The target was a TrkA-C domain-containing protein from Halobacteria. Its binding site spanned several strands and neighbouring helices, with nonpolar side chains lying among charged ones.

Target sequence: MKVFETQLPGVGRRYQVSFPDGGTFTIVVHNDGSRKVFWRDDPDGDSEELFTAGERDAQKLAEIFEGVFFEPVADDLDDALSGARVKWVAIPDDSPVVGQTIGDVGIRTRTGISILAIERADQIIANPTPETQLLADDVIVVVGEDDAHQELDTLLSRS

The starting minibinder, 82 residues long: RDREDILEYLDEVRDEALDAIEQLEESDDNAPVVWAGPFENADGEVFPYIAIVFYDEDNEVFYLILRLNGMERVVFSPRRRQ

A model of the two together, with the target as the first chain:
Amino acid sequence: MKVFETQLPGVGRRYQVSFPDGGTFTIVVHNDGSRKVFWRDDPDGDSEELFTAGERDAQKLAEIFEGVFFEPVADDLDDALSGARVKWVAIPDDSPVVGQTIGDVGIRTRTGISILAIERADQIIANPTPETQLLADDVIVVVGEDDAHQELDTLLSRS
Amino acid sequence: RDREDILEYLDEVRDEALDAIEQLEESDDNAPVVWAGPFENADGEVFPYIAIVFYDEDNEVFYLILRLNGMERVVFSPRRRQ
């Protein structure tokens, strides 16, 4: 891939991108921040305008090309994801695990659940250790299969 | 308003999420990458957040879960595991 930059006085900058497989991609970045985009299939052919993008749209396109464009998932997809893998689970005040450490309870060994984080009042404990205590009103962030989540619920609610 | 805060938060954690995706692409164990921190909005208010990146083998995509102010959002990356 070869890139050629040309200053266009009074207008902006022009970038011409030639690909090894043929074709030339041209972007004119205007001084007002707009981008006009052109394509040419053949070195001897004329360039065709494809679109104009503002600065925000250009940023989103760059994110898509990098494979890092993040969008909120649709609400119905949340049910599929939450049911399968990750849950926020509150520890009841009367739970038998209150005051014990993660290691003492043996949560992973007994249920197959991994604890990813603990939300405690205004603090978050990411990647807690086996020595971390479980307290009343903690909300634990957990990952595991559906049957492991059921085992966890039983373990947390035992008298 | 909560939507506007989550968009600012997404911009702030984007680089960490990319680093987490790279770690998972290089790892064999597929363990989720989890971190937390303070998020300061444009008004100077500070909120705790949790971010979780994991790879979904069934759909072959990376997901980012963001939680701010007790609300969770699930976003996805079109980036696939190589």

All structures and binding outcomes were computed, and none was measured. Each variant was ranked against the working design, meaning the best one up to that point.

Trial 1 swapped R73→P in a binder loop, and the variant was predicted to keep the affinity of the starting design. The arginine had made no lasting contact, whereas proline lay against target L77 and W88. Other contacts appeared elsewhere, and binder I50 lost touch with target E119. New contacts did not add up to a gain, and the swap was set aside.

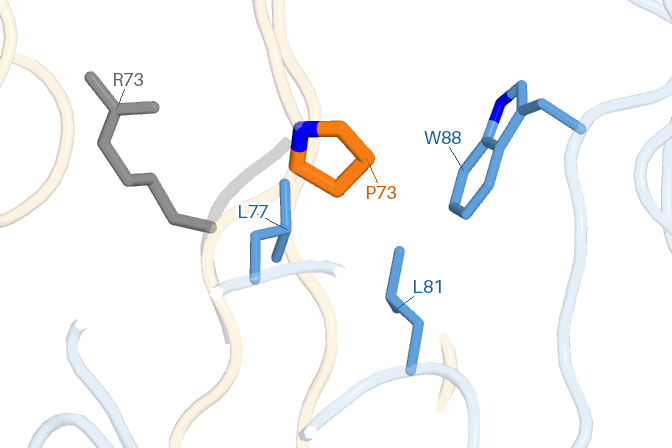
R73→P, with the old side chain in gray, the new one in orange, and target L77, L81 and W88 in blue. These views use one predicted model apiece and draw its polar contacts as dashes; the text counts only contacts that most of the models share.

With R67→I in its third strand, the binder of trial 2 was expected to bind far less avidly. Arginine had rested against target W88 and formed a salt bridge with target E119. Isoleucine is shorter and uncharged, so losing that pairing was a plausible cause, although the variant could not be placed reliably on the target. Arginine stayed.

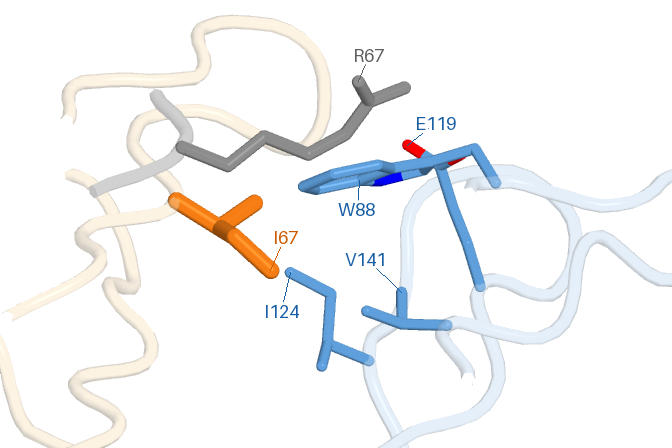
R67→I, shown with target W88, E119, I124 and V141.

Trial 3 made the swap I50→L in the second strand. Relative to the working design, predicted affinity was raised. Isoleucine had touched target E119 and I124, while leucine met A117, I124 and V141, an entirely nonpolar group. The two side chains are the same size, but leucine branches farther from the backbone, which probably fitted this patch better. This variant became the working design.

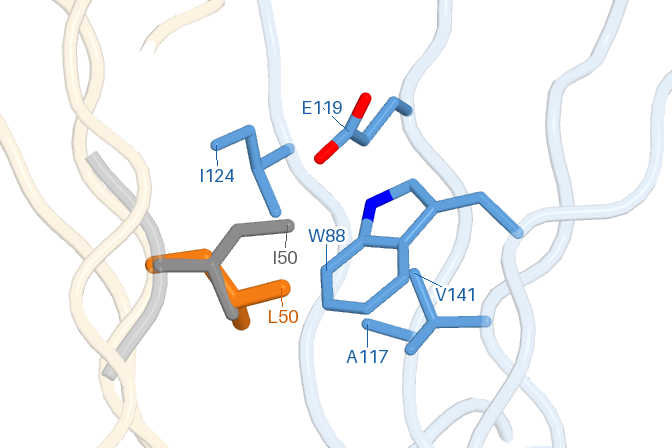
I50→L among target W88, A117, E119, I124 and V141.

Next to that design, the L50→V and V75→I variant of trial 4 was computed to bind worse. The shorter valine at binder position 50 kept target I124 but lost A117 and V141. In the fourth strand, position 75 traded target F70 and E71 for L81 and a backbone hydrogen bond with V73. Poorer filling at position 50 would agree with trial 3, but the two effects were not separated. Neither swap was kept.

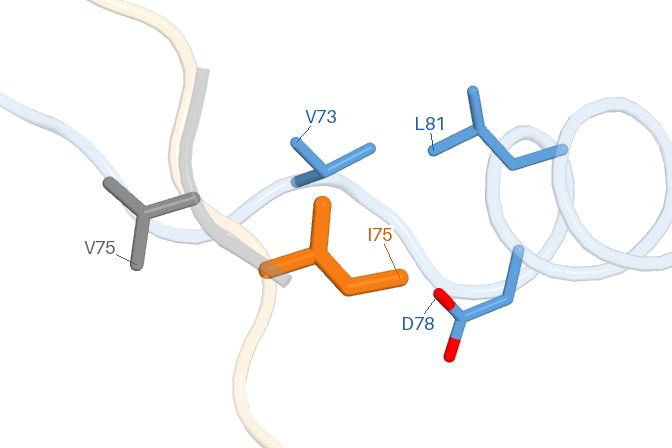
V75→I near target V73, D78 and L81, with the old binder laid onto the new pose.

Trial 5 combined two loop swaps, N69→L and R73→P, and the variant was predicted to gain affinity. Asparagine had lacked a steady partner, whereas leucine reached target E119, D122 and I124. Proline settled against target W88, where arginine had only grazed P72 and L77. Since R73→P alone had been neutral in an earlier background, the surface covered by leucine was a likely contributor, though the swaps may have acted together. Both were carried forward.

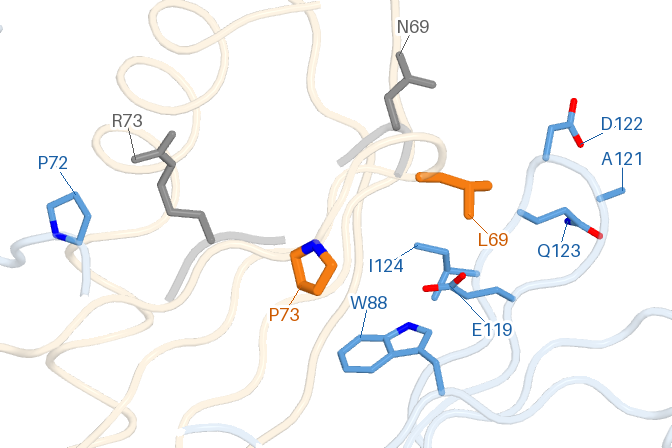
N69→L and R73→P, with target residues including P72, W88, E119, D122 and I124.

With L10→K and P78→T, the binder of trial 6 was expected to bind much as before. In the first helix, lysine kept the contact with target F70 and added a salt bridge to target E63. In the fourth strand, threonine also kept F70, adding target V68 and a hydrogen bond to the backbone of F69. Binder R79, however, lost contacts with target F69 and E71, perhaps cancelling these additions. The working design stood.

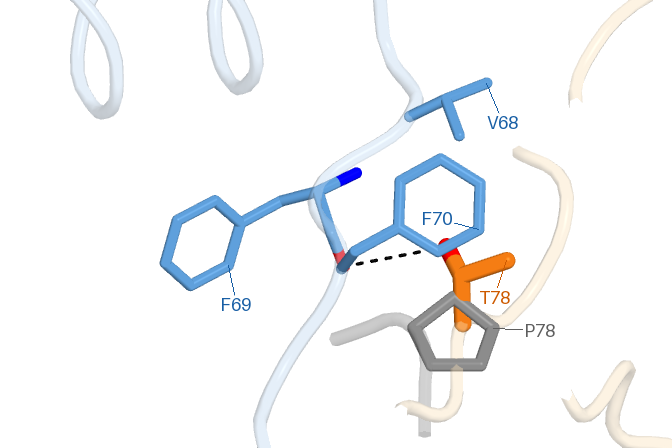
P78→T beside target V68, F69 and F70.

Trial 7 paired R67→K with V75→A. Modelled affinity was neither clearly raised nor lowered. Lysine, long and positive like arginine, preserved the contact with target W88 and the salt bridge to E119. Alanine gave up packing against target V73, L77 and A80 but retained the backbone hydrogen bond to V73, suggesting that bulk at binder position 75 was dispensable. Neither swap was adopted.

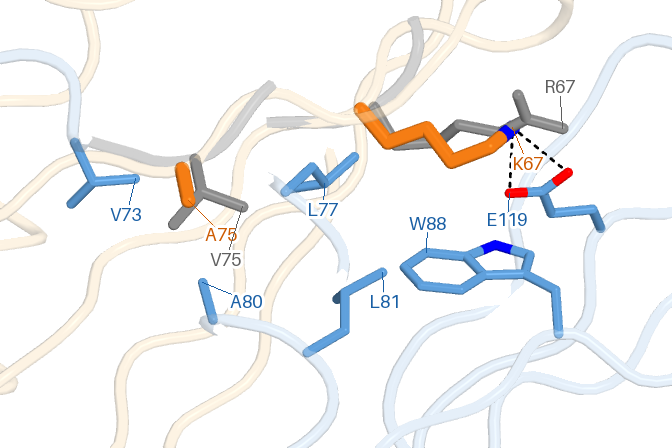
V75→A and R67→K, with target V73, L77, A80, L81, W88 and E119.

Compared with the working design, the V34→K variant of trial 8 was predicted to bind worse. This first-strand valine had packed against target L116, and its backbone had hydrogen-bonded to N127. Lysine still touched both and added hydrogen bonds to the backbone of target L116 and A126. Those bonds may not have repaid the cost of taking a charged group partly out of water. Valine was retained.

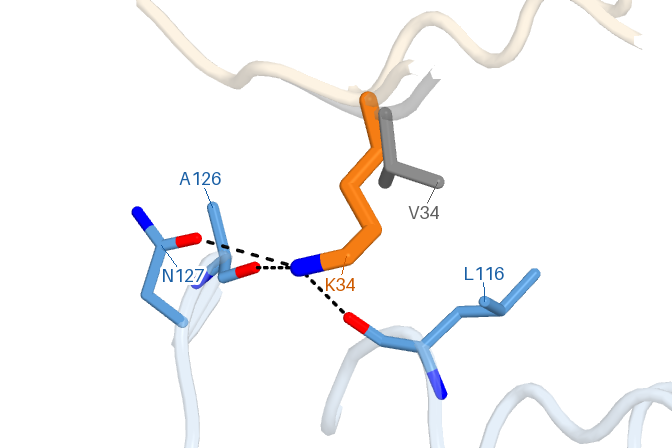
V34→K beside target L116, A126 and N127.

The P78→Y variant of trial 9 was computed to keep about the same affinity. Tyrosine covered target V68 as well as F70, but binder R14 lost its own contacts with those two residues. One set of contacts seemed to have replaced another, and proline remained.

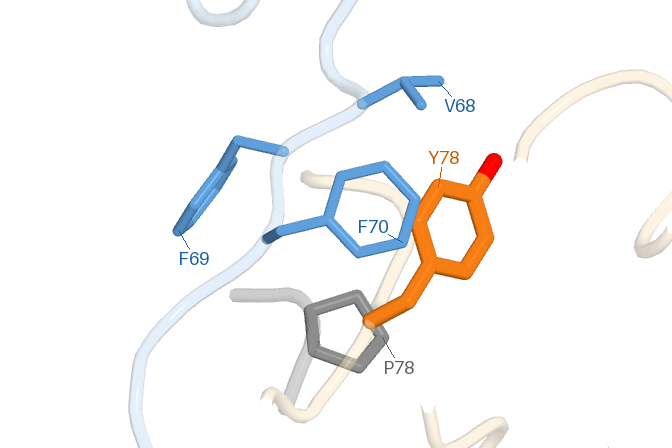
P78→Y with target V68, F69 and F70.

With L10→R and R67→V, the binder of trial 10 was expected to bind less avidly. The new arginine maintained packing against target F70 and hydrogen-bonded to its backbone. Valine scarcely reached target W88 and E119, and the salt bridge was gone. Trials 2 and 7 made binder position 67 the likelier cause, although this trial did not isolate it. Both swaps were dropped.

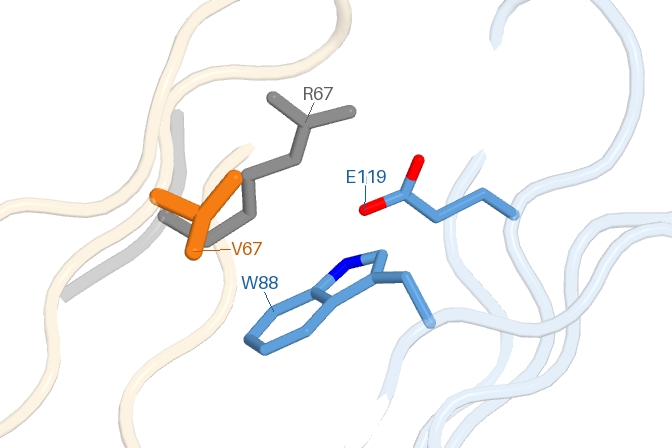
R67→V, shown with target W88 and E119.

Trial 11 joined L18→A in the first helix to R81→L near the binder's C terminus. Predicted affinity was essentially unchanged. Alanine only brushed target F70, which leucine had packed against. At position 81, leucine added packing with target I64 and G67 while keeping F69 and the backbone hydrogen bond to G67. The changes may have offset each other, or both may have mattered little. Neither went forward.

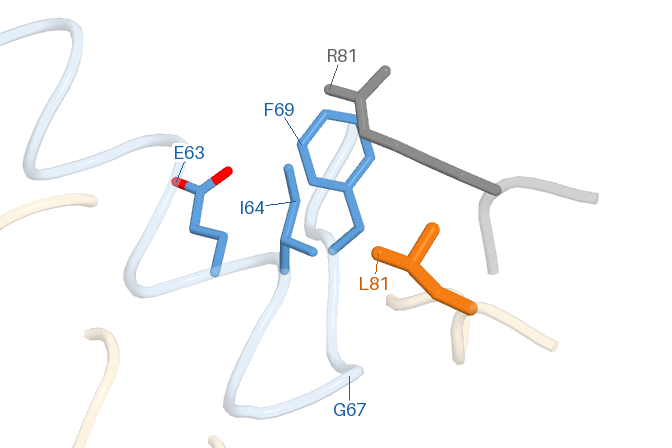
R81→L near target E63, I64, G67 and F69, with the old binder superimposed on the new pose.

Next to the working design, the S77→V and R81→F variant of trial 12 was modelled as binding about equally well. The two positions kept their backbone hydrogen bonds, to target E71 and G67 respectively. Such bonds need no particular side chain, which probably explained the tolerance. Phenylalanine's added packing with target I64 and G67 brought no evident benefit, and the pair was left out.

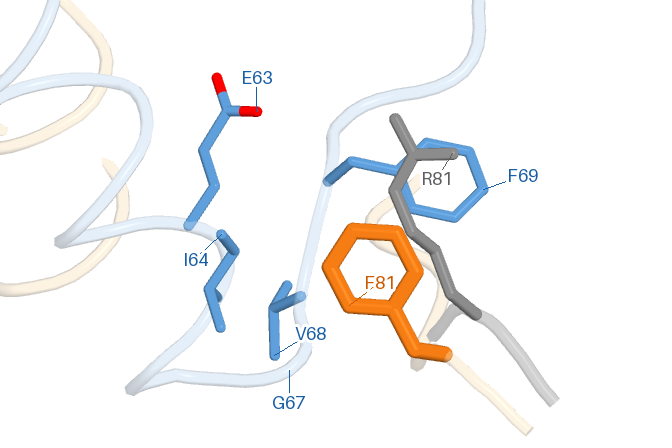
R81→F with target E63, I64, G67, V68 and F69.

The Y49→F variant of trial 13 was predicted to retain roughly the same affinity. Either ring at this second-strand position made only glancing contact with target I124, so the tyrosine hydroxyl apparently did little for binding. Tyrosine stayed.

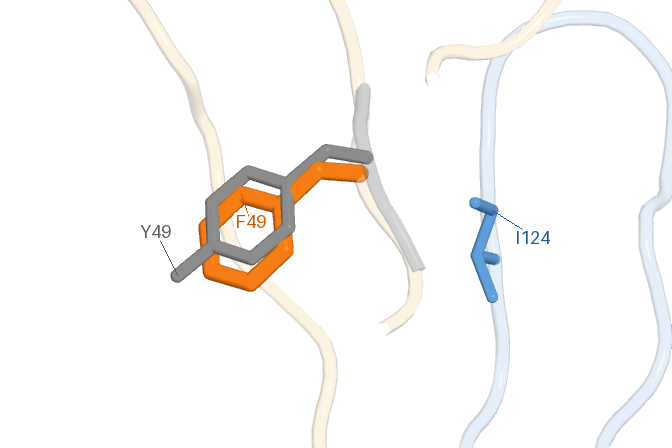
Y49→F near target I124.

With F54→I in the second strand, the binder of trial 14 was expected to bind more avidly. Both side chains touched target A84, and binder Y63 now reached it too. Removing the bulky ring may have let the surfaces fit more closely, but the contacts did not fully explain the gain. The swap joined the working design.

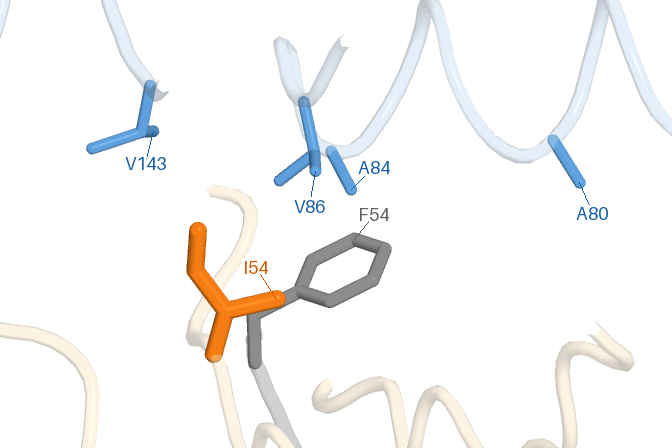
F54→I among target A80, A84, V86 and V143.

Trial 15 made two loop swaps, E72→Q and R81→E. Computed affinity was neither appreciably raised nor lowered. Glutamine rested against target L77, which glutamate had only skimmed. Binder position 81 kept target F69 and its backbone bond to G67 despite the reversed charge, again suggesting tolerance there. Neither swap was kept.

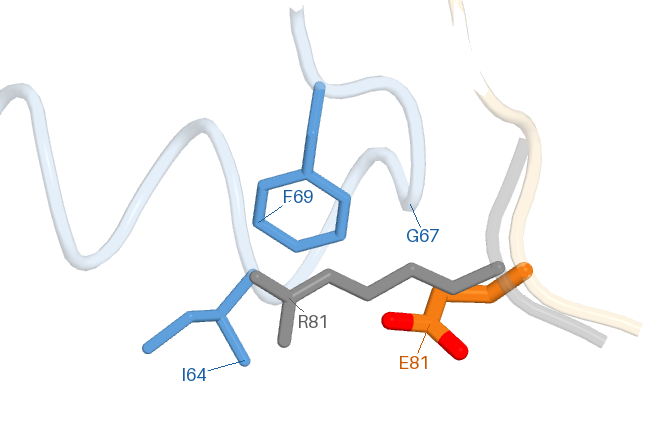
R81→E beside target I64, G67 and F69.

The best design overall was that of trial 14, carrying I50→L, F54→I, N69→L and R73→P. Its predicted binding ranked far above that of the start, and its interface was modelled with confidence.

Final sequence: RDREDILEYLDEVRDEALDAIEQLEESDDNAPVVWAGPFENADGEVFPYLAIVIYDEDNEVFYLILRLLGMEPVVFSPRRRQ

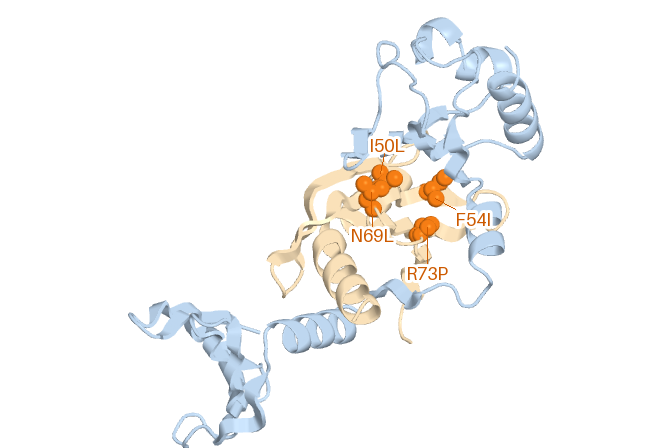
The final complex, with the target pale blue, the binder pale orange, and side chains that differ from the start as orange spheres.

Taken together, the predictions favored a long, positive side chain at binder position 67, against target W88 and E119. They favored well-fitted aliphatic residues across the binder's sheet: leucine at 50 for target A117, I124 and V141, valine at 34 for target L116, and isoleucine at 54 for target A84. In the binder's loops, L69 and P73 were favored as a pair.

The rest of the modelled interface lay largely in the binder's first helix, which covered target F70, and in backbone pairing from binder positions 75, 77, 79 and 81 to target V73, E71, F69 and G67. Several side chains were tolerated there, but added contacts brought no clear gain. The predictions argued against a short nonpolar residue at binder position 67, lysine at 34 and, less certainly, a smaller side chain at 50.